How does a binder hold a patch of protein that is partly greasy and partly charged? It has to cover the nonpolar atoms while finding partners for the polar groups it shuts away from water. That is the problem posed by a largely helical face of the copper chaperone CopZ, approached here with a nanobody. Every structure and every verdict on binding below comes from computation rather than experiment.

The target sequence is: MKQQFSIEGMSCNHCAARVEETVSALDGVQKVKVNLKKANGTVKFDETKVQSEKICQAINGLGYKAEVI

The starting nanobody is: QVQLVESGGGLVQAGGSLRLSCAASGRTDSIKATGWFRQAPGKEREFVAAIRARYGYPYYADSVKGRFTISRDNAKNTVYLQMNSLKPEDTAVYYCAAVDSPKFKISREEYYKYWGQGTQVTVSS

Residues are numbered sequentially along each chain, not by an antibody convention. At the start, the binder's CDR2 loop meets the target's helical residues Arg18, Glu21, Thr22, Ala58, Gly61 and Leu62, while CDR3 lies around Ala25 and the loop bearing Asp27. Each step alters the template, meaning the best design so far. The residues changed always belong to the binder, and those they touch belong to the target.

The first step puts phenylalanine in place of Tyr57 and tyrosine in place of Ile106. Tyr57 rests on the target's Thr22, Gly61 and Leu62 and hydrogen-bonds to the Ala58 backbone; Ile106 touches Ala25 and bonds to it backbone to backbone. How is predicted binding affected? It improves, and this becomes the template. Phe57 trades the hydrogen bond for packing on Ala58, while Tyr106 adds contact with Leu26 and a hydrogen bond to the target's Lys54. The binder's Tyr55 also gains Thr22 and Leu62 as partners. Fuller coverage of nonpolar surface may explain the gain.

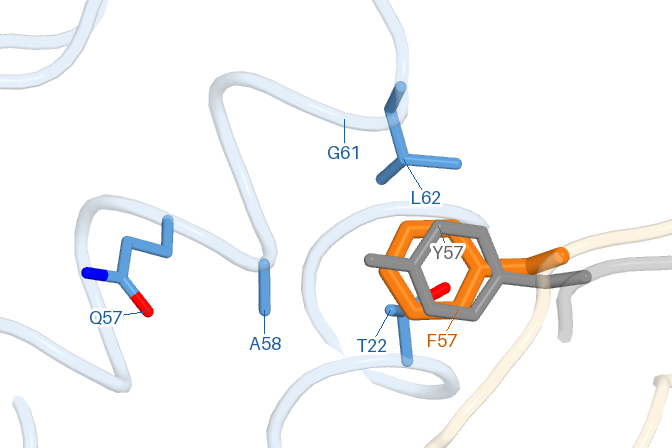
Phenylalanine in place of Tyr57, with the old side chain gray, the new one orange, and target residues including Thr22, Ala58, Gly61 and Leu62 blue. Each close-up shows one of several predicted models, with close polar atoms joined by dashes; a bond that most other predictions lack is treated as absent in the text.

Next come tryptophan in place of Phe57, leucine in place of Tyr59 and tryptophan in place of Phe104. Phe57 covers the patch around the target's Leu62, Tyr59 bonds to the Thr22 backbone and lies against Ala25 and Leu26, and Phe104 touches Ala25. Would this hurt the binder's grip? Yes, it is predicted to weaken greatly, and no reliable binding arrangement emerges. Leucine cannot supply Tyr59's hydrogen bond, and the larger rings may crowd the surface.

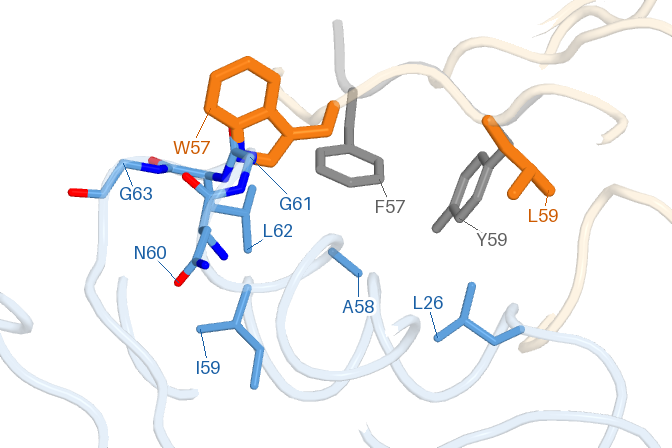
Tryptophan at 57 and leucine at 59, laid onto the template's pose near target Leu26, Ala58 and Leu62.

Tyr55 lies against the target's Arg18 and Leu62 and hydrogen-bonds to Glu21 and Thr22, whereas Ser107 only grazes Asp27. Would phenylalanine in place of Tyr55, serine in place of Tyr106 (on Ala25 and Leu26) and asparagine in place of Ser107 compromise the hold? Yes, severely, in the prediction. Phe55 keeps only Arg18, Ser106 bonds only to Ala25, and Asn107 settles against Asp27. Losing the hydroxyl at 55, and its hydrogen bonds, is a plausible cause.

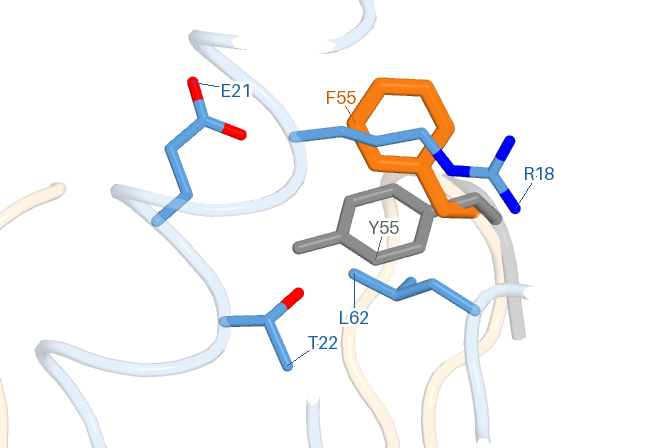
Phenylalanine in place of Tyr55, beside target Arg18, Glu21, Thr22 and Leu62.

Now take valine in place of Tyr55, isoleucine in place of Phe57 and phenylalanine in place of Tyr106. The first two old rings share the target's Leu62, and the third bonds to its Lys54. What happens to the predicted favourability of binding? It falls steeply, leaving the binder's position uncertain. Short, branched side chains probably cannot span the surface that the two CDR2 rings cover.

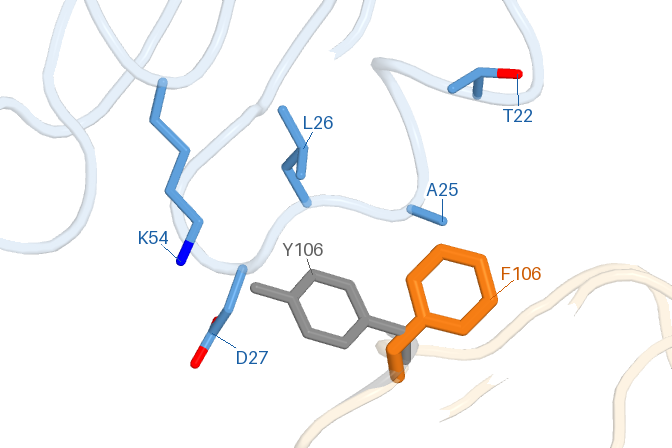
Phenylalanine in place of Tyr106, laid onto the template's pose near target Ala25, Leu26 and Lys54.

Phe104 and Tyr106 both press on the target's Ala25. Would leucine in place of Phe104 and valine in place of Tyr106 loosen the grip? Yes, the modelled grip is far weaker, with no dependable placement. Both newcomers are still nonpolar, which suggests that greasiness alone is not enough around Ala25.

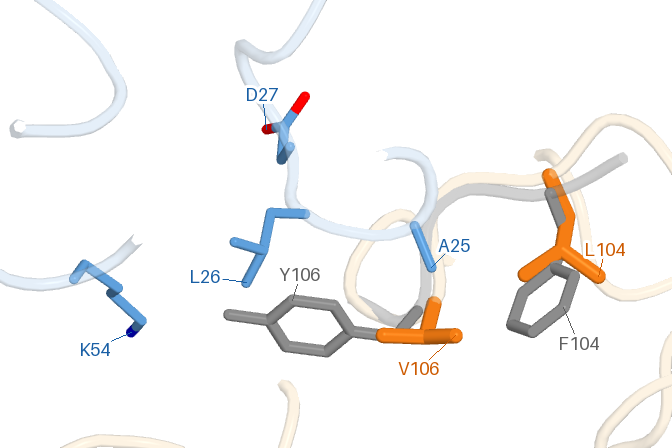
Leucine at 104 and valine at 106, near target Ala25, Leu26 and Asp27.

Arg52 lies against the target's Glu21 and bonds to its backbone. Would phenylalanine in place of Arg52, with glycine in place of Tyr106 beside Ala25, compromise the hold? Yes, a large loss is predicted, and the complex cannot be modelled with confidence. A rigid ring may fit poorly by Glu21, or glycine may slacken the CDR3 backbone that bonds to Ala25.

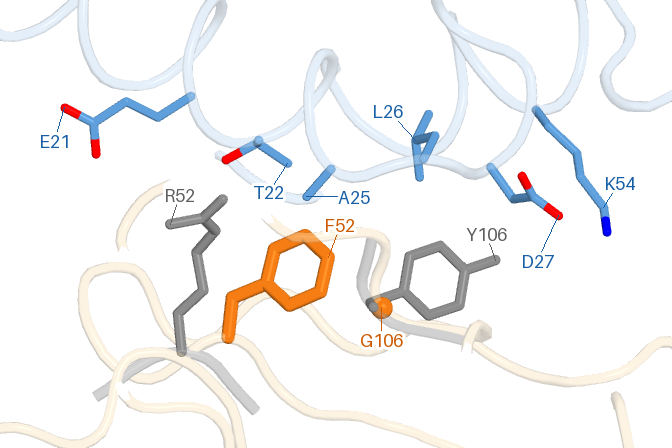
Phenylalanine at 52 and glycine at 106, near target Glu21, Thr22 and Ala25.

Consider glutamine in place of Tyr55, which bridges the target's Arg18, Thr22 and Leu62, and lysine in place of Ser107, at the edge of Asp27. How does computed binding respond? It drops sharply, and no trustworthy pose is found. Glutamine can form hydrogen bonds but lacks a broad ring, and any attraction between lysine and Asp27 apparently fails to compensate.

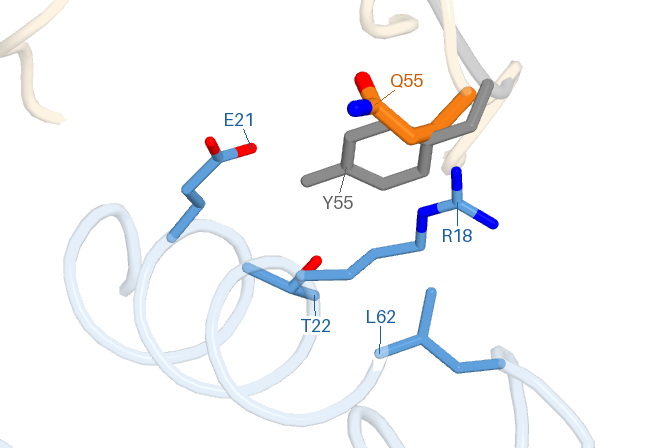
Glutamine in place of Tyr55, laid onto the template's pose near target Arg18, Glu21 and Thr22.

Would leucine in place of Arg52, which contacts the target's Glu21, and serine in place of Phe104, which contacts Ala25, hurt the grip? Yes, predicted binding is much weaker, with no clear docking position. Serine is probably too small and polar to cover Ala25's methyl group, although leucine may share the blame.

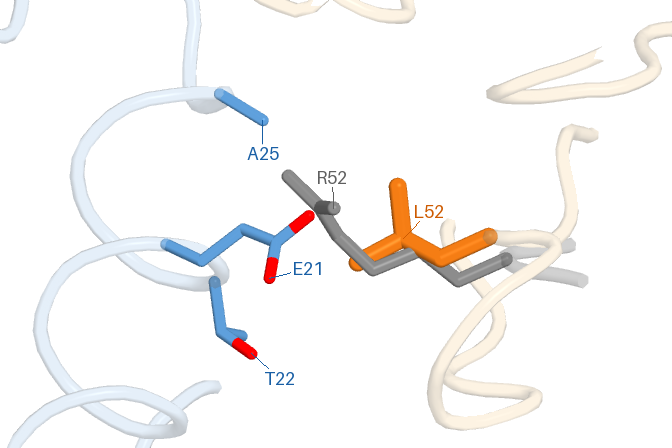
Leucine in place of Arg52, near target Glu21, Thr22 and Ala25.

Lys105 hydrogen-bonds to the backbone of the target's Ser24 and Val29. Arg108 forms a salt bridge with Asp27, while lying near the like charge of Lys49. Would threonine in place of Lys105 and lysine in place of Arg108 compromise the hold? Yes, it is expected to suffer greatly, and the pose becomes unreliable. Threonine is probably too short to reach the backbone oxygens that lysine's amine can engage.

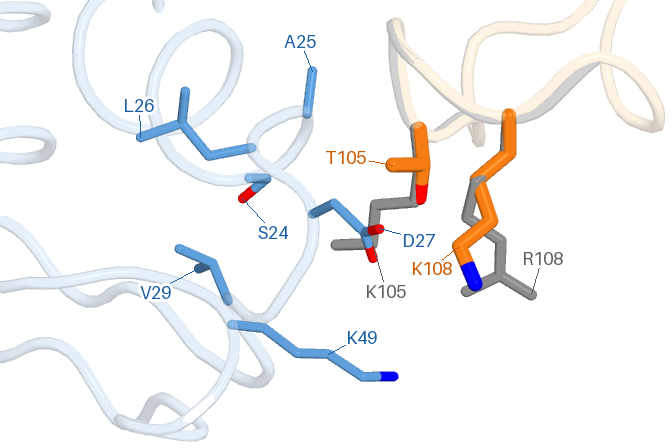
Threonine at 105 and lysine at 108, laid onto the template's pose near target Ser24, Asp27 and Val29.

The next step puts isoleucine in place of Arg52, lysine in place of Arg54 and glutamate in place of Lys103. In the template, Arg52 touches the target's Glu21, Arg54 sits near the similarly charged Arg18, and Lys103 has no steady partner. How is predicted binding affected? It goes up, and all three changes enter the template. The binder's Lys54 forms a salt bridge with Glu21, Ile52 just brushes Thr22, and Glu103 remains unpartnered. Tyr55 gains hydrogen bonds to the Arg18 and Thr22 backbones. Thinning the positive charge near Arg18 while pairing with Glu21 is a likely reason, though no change is tested alone.

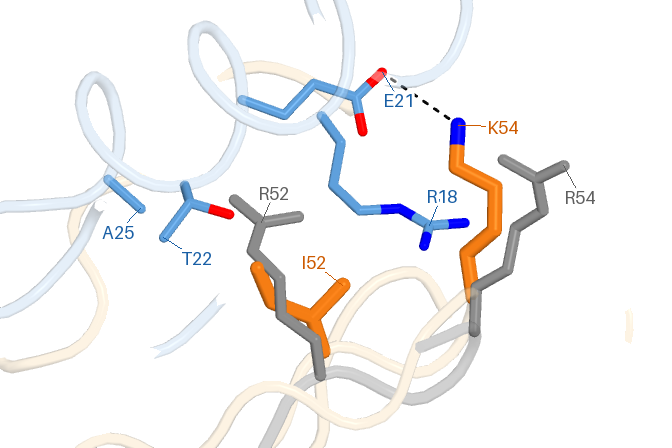
Isoleucine at 52 and lysine at 54, beside target Arg18, Glu21 and Thr22.

Asp29, in CDR1, makes no lasting contact, while Tyr106 touches the target's Ala25, Leu26 and Lys54. Would phenylalanine in place of Asp29 and alanine in place of Tyr106 hurt the grip? No, they are predicted to improve it, and both are carried forward. Ala106 keeps only the backbone bond to Ala25, Phe29 finds no steady partner, and Tyr59 now packs on Ala25. These contacts do not readily explain the gain, but they suggest that the ring at 106 is dispensable.

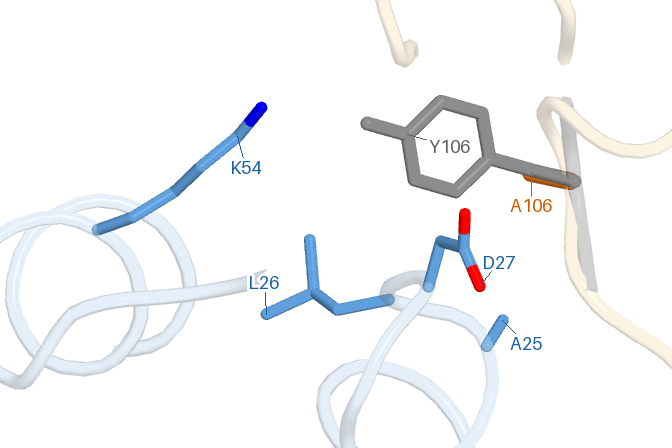
Alanine in place of Tyr106, near target Ala25, Leu26 and Lys54.

Tyr55 now packs on the target's Arg18 and Leu62 and bonds to Arg18 and Thr22, while Phe104 still covers Ala25. Would serine in place of Tyr55 and asparagine in place of Phe104 compromise the hold? Yes, the computed hold is far poorer. Both new residues merely skim the surface, and although Ile52 gains Glu21, Lys105 loses its contact with Asp27. A hydroxyl at 55 seems of little use without a ring to carry it into position.

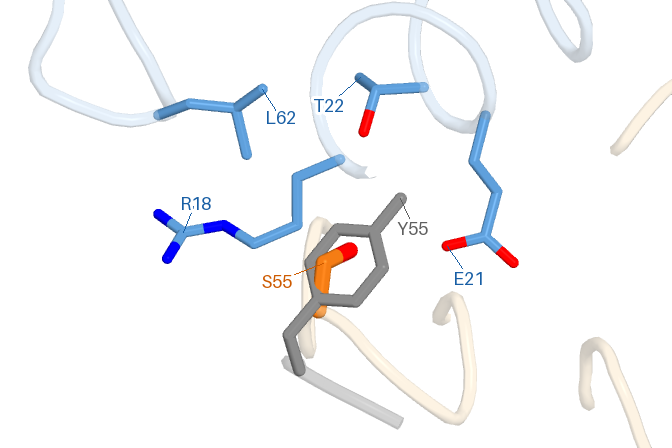
Serine in place of Tyr55, near target Arg18, Thr22 and Leu62.

Take asparagine in place of the binder's Lys54, leucine in place of Phe57 and tryptophan in place of Phe104. The old residues meet the target's Glu21, Leu62 patch and Ala25, respectively. What becomes of predicted binding? It declines greatly. Asn54 hardly reaches Glu21, Leu57 keeps Thr22 and Leu62 but misses Ala58 and Gly61, and Trp104 still touches Ala25. The lost salt bridge and smaller footprint probably outweigh a new contact between Tyr55 and Glu21.

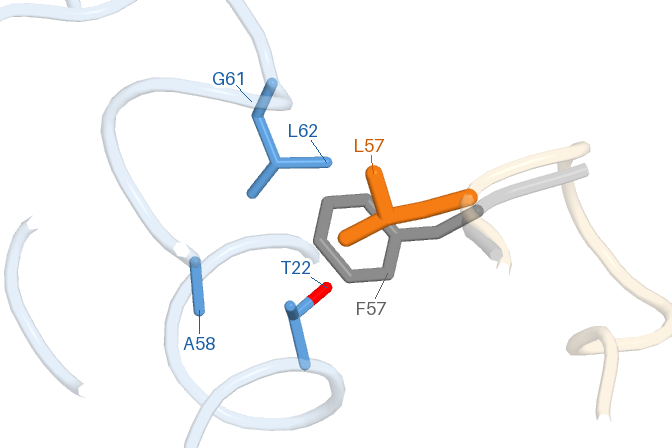
Leucine in place of Phe57, beside target Thr22, Ala58, Gly61 and Leu62.

Tyr55 and Phe57 both engage the target's Thr22 and Leu62, and Ser107 skirts Asp27. Would arginine in place of Tyr55, leucine in place of Phe57 and glutamate in place of Ser107 hurt the grip? Yes, it is predicted to be far weaker, and no convincing complex forms. Repulsion may contribute, since arginine would lie near Arg18 and glutamate near Asp27.

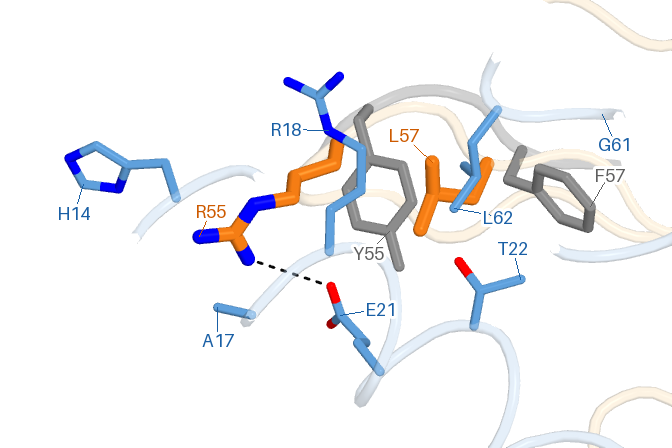
Arginine at 55 and leucine at 57, near target Arg18, Thr22 and Leu62.

Would tyrosine in place of Phe57, on the target's Leu62 patch, and lysine in place of the unpartnered Glu103 compromise the hold? Yes, restoring these two starting residues weakens the modelled hold, though not drastically. Tyr57 packs on the same residues as phenylalanine, and Lys103 has no steady contact, so the contacts leave this unexplained. One possibility is the cost of taking a hydroxyl out of water without giving it a partner.

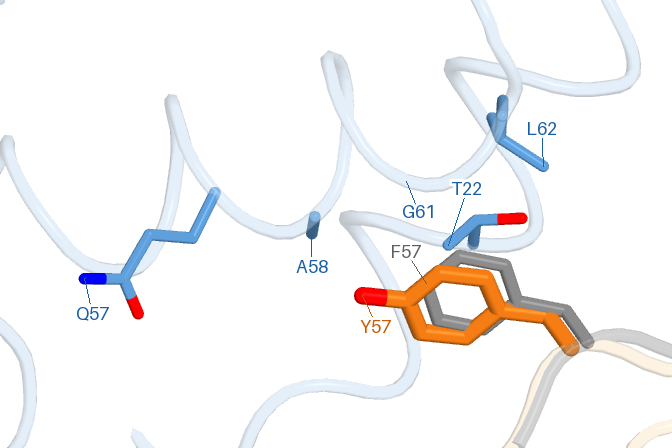
Tyrosine in place of Phe57, beside target Thr22, Ala58, Gly61 and Leu62.

Now aspartate goes in place of Tyr55 and valine in place of Phe57, the two rings spanning the target's surface from Arg18 to Leu62. How is the computed favourability of binding affected? It goes far down. Asp55 makes a salt bridge with Arg18 but sits near the like charge of Glu21, and Val57 touches only Thr22. One ion pair apparently cannot repay the lost packing and hydrogen bonds.

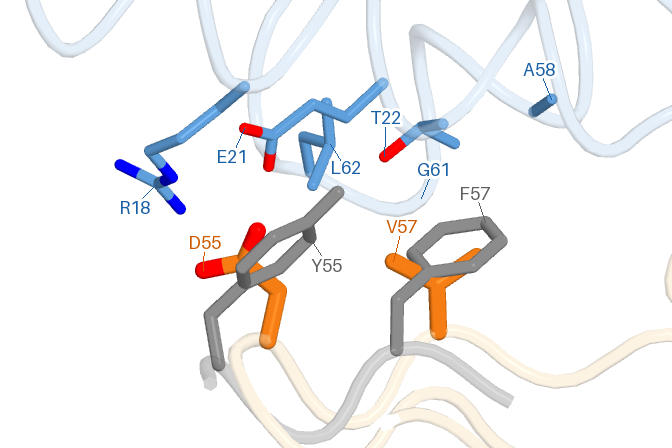
Aspartate at 55 and valine at 57, near target Arg18, Glu21, Thr22 and Leu62.

The binder's Lys54 pairs with the target's Glu21, and Tyr55 bonds to Arg18 and Thr22. Would serine in place of Lys54 and isoleucine in place of Tyr55 hurt the grip? Yes, a plain weakening is predicted. Ser54 hydrogen-bonds to Glu21 and Ile52 packs against it, but Ile55 touches only Arg18. The retained hold on Glu21 may soften the loss of tyrosine's contacts.

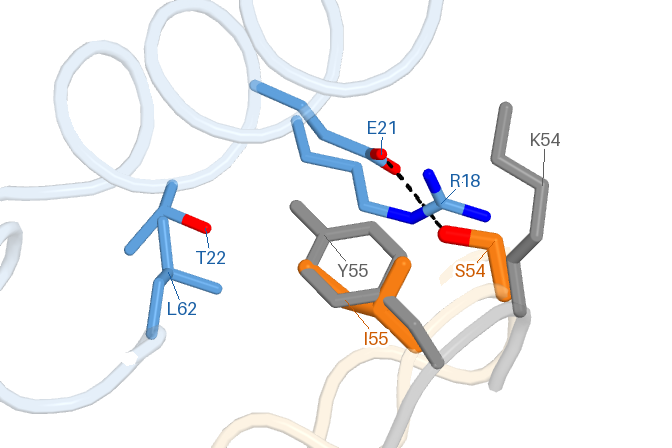
Serine at 54 and isoleucine at 55, near target Arg18, Glu21 and Thr22.

Phe57 covers the target's Leu62 patch, while Lys105 bonds to the Ser24 and Val29 backbones and lies against Ala25 and Asp27. Would isoleucine in place of Phe57 and valine in place of Lys105 compromise the hold? Yes, heavily, according to the prediction, which cannot place the binder securely. Valine's side chain donates no hydrogen bonds, so both loops probably lose an anchor.

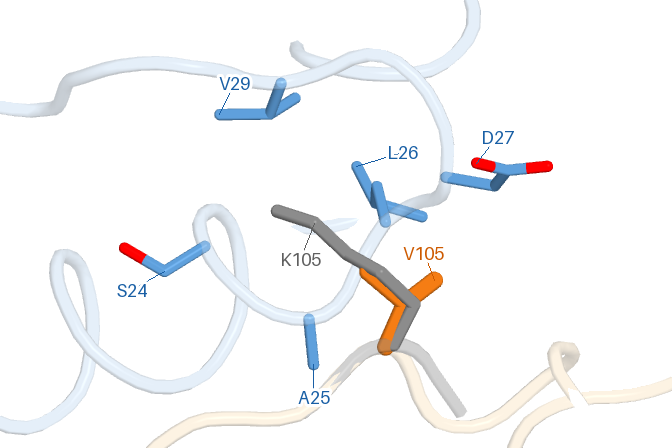
Valine in place of Lys105, laid onto the template's pose near target Ser24, Asp27 and Val29.

Tyr59 covers the target's Ala25 and Leu26 and bonds to the Thr22 backbone, while Lys105 reaches Ser24 and Val29. What do arginine in place of Tyr59 and asparagine in place of Lys105 do to predicted binding? They lower it greatly, and the arrangement is left in doubt. Arginine likely brings charge onto a nonpolar spot, and asparagine lacks lysine's reach.

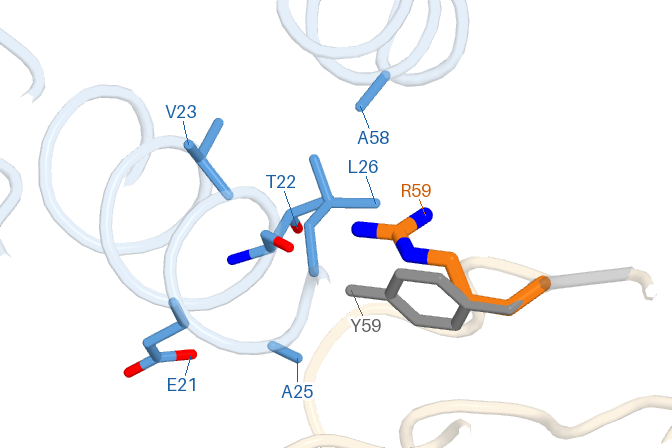
Arginine in place of Tyr59, laid onto the template's pose near target Thr22, Ala25 and Leu26.

The best design is therefore the template that carries Phe29, Ile52, Lys54, Phe57, Glu103 and Ala106. It is predicted to bind far better than the starting nanobody, through a confidently modelled interface.

Its sequence is: QVQLVESGGGLVQAGGSLRLSCAASGRTFSIKATGWFRQAPGKEREFVAAIIAKYGFPYYADSVKGRFTISRDNAKNTVYLQMNSLKPEDTAVYYCAAVDSPEFKASREEYYKYWGQGTQVTVSS

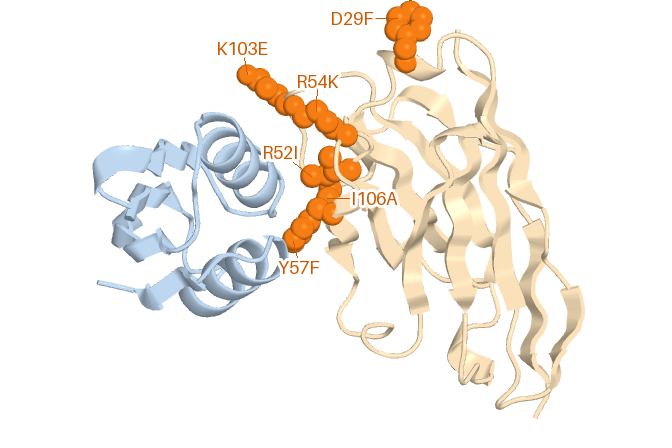
The whole final complex, with the target pale blue, the binder pale orange and the side chains that differ from the start as orange spheres.

What, then, does this target want? Because the changes came in groups, the lessons for single positions are inferences. In CDR2, the predictions favour three aromatic rings: tyrosine at 55, packing on the target's Arg18 and Leu62 while bonding to Thr22; phenylalanine at 57, over Thr22, Ala58, Gly61 and Leu62; and tyrosine at 59, over Ala25 and Leu26. Beside them, lysine at 54 pairs with Glu21.

In CDR3, they favour phenylalanine at 104 against the target's Ala25, lysine at 105 reaching the Ser24 and Val29 backbones, and arginine at 108 opposite Asp27. Position 106 bonds to Ala25 through its backbone, and alanine suffices there. The predictions argue against replacing the rings with aliphatic or small polar side chains, shortening Lys105, or placing like charges beside Arg18, Glu21 and Asp27.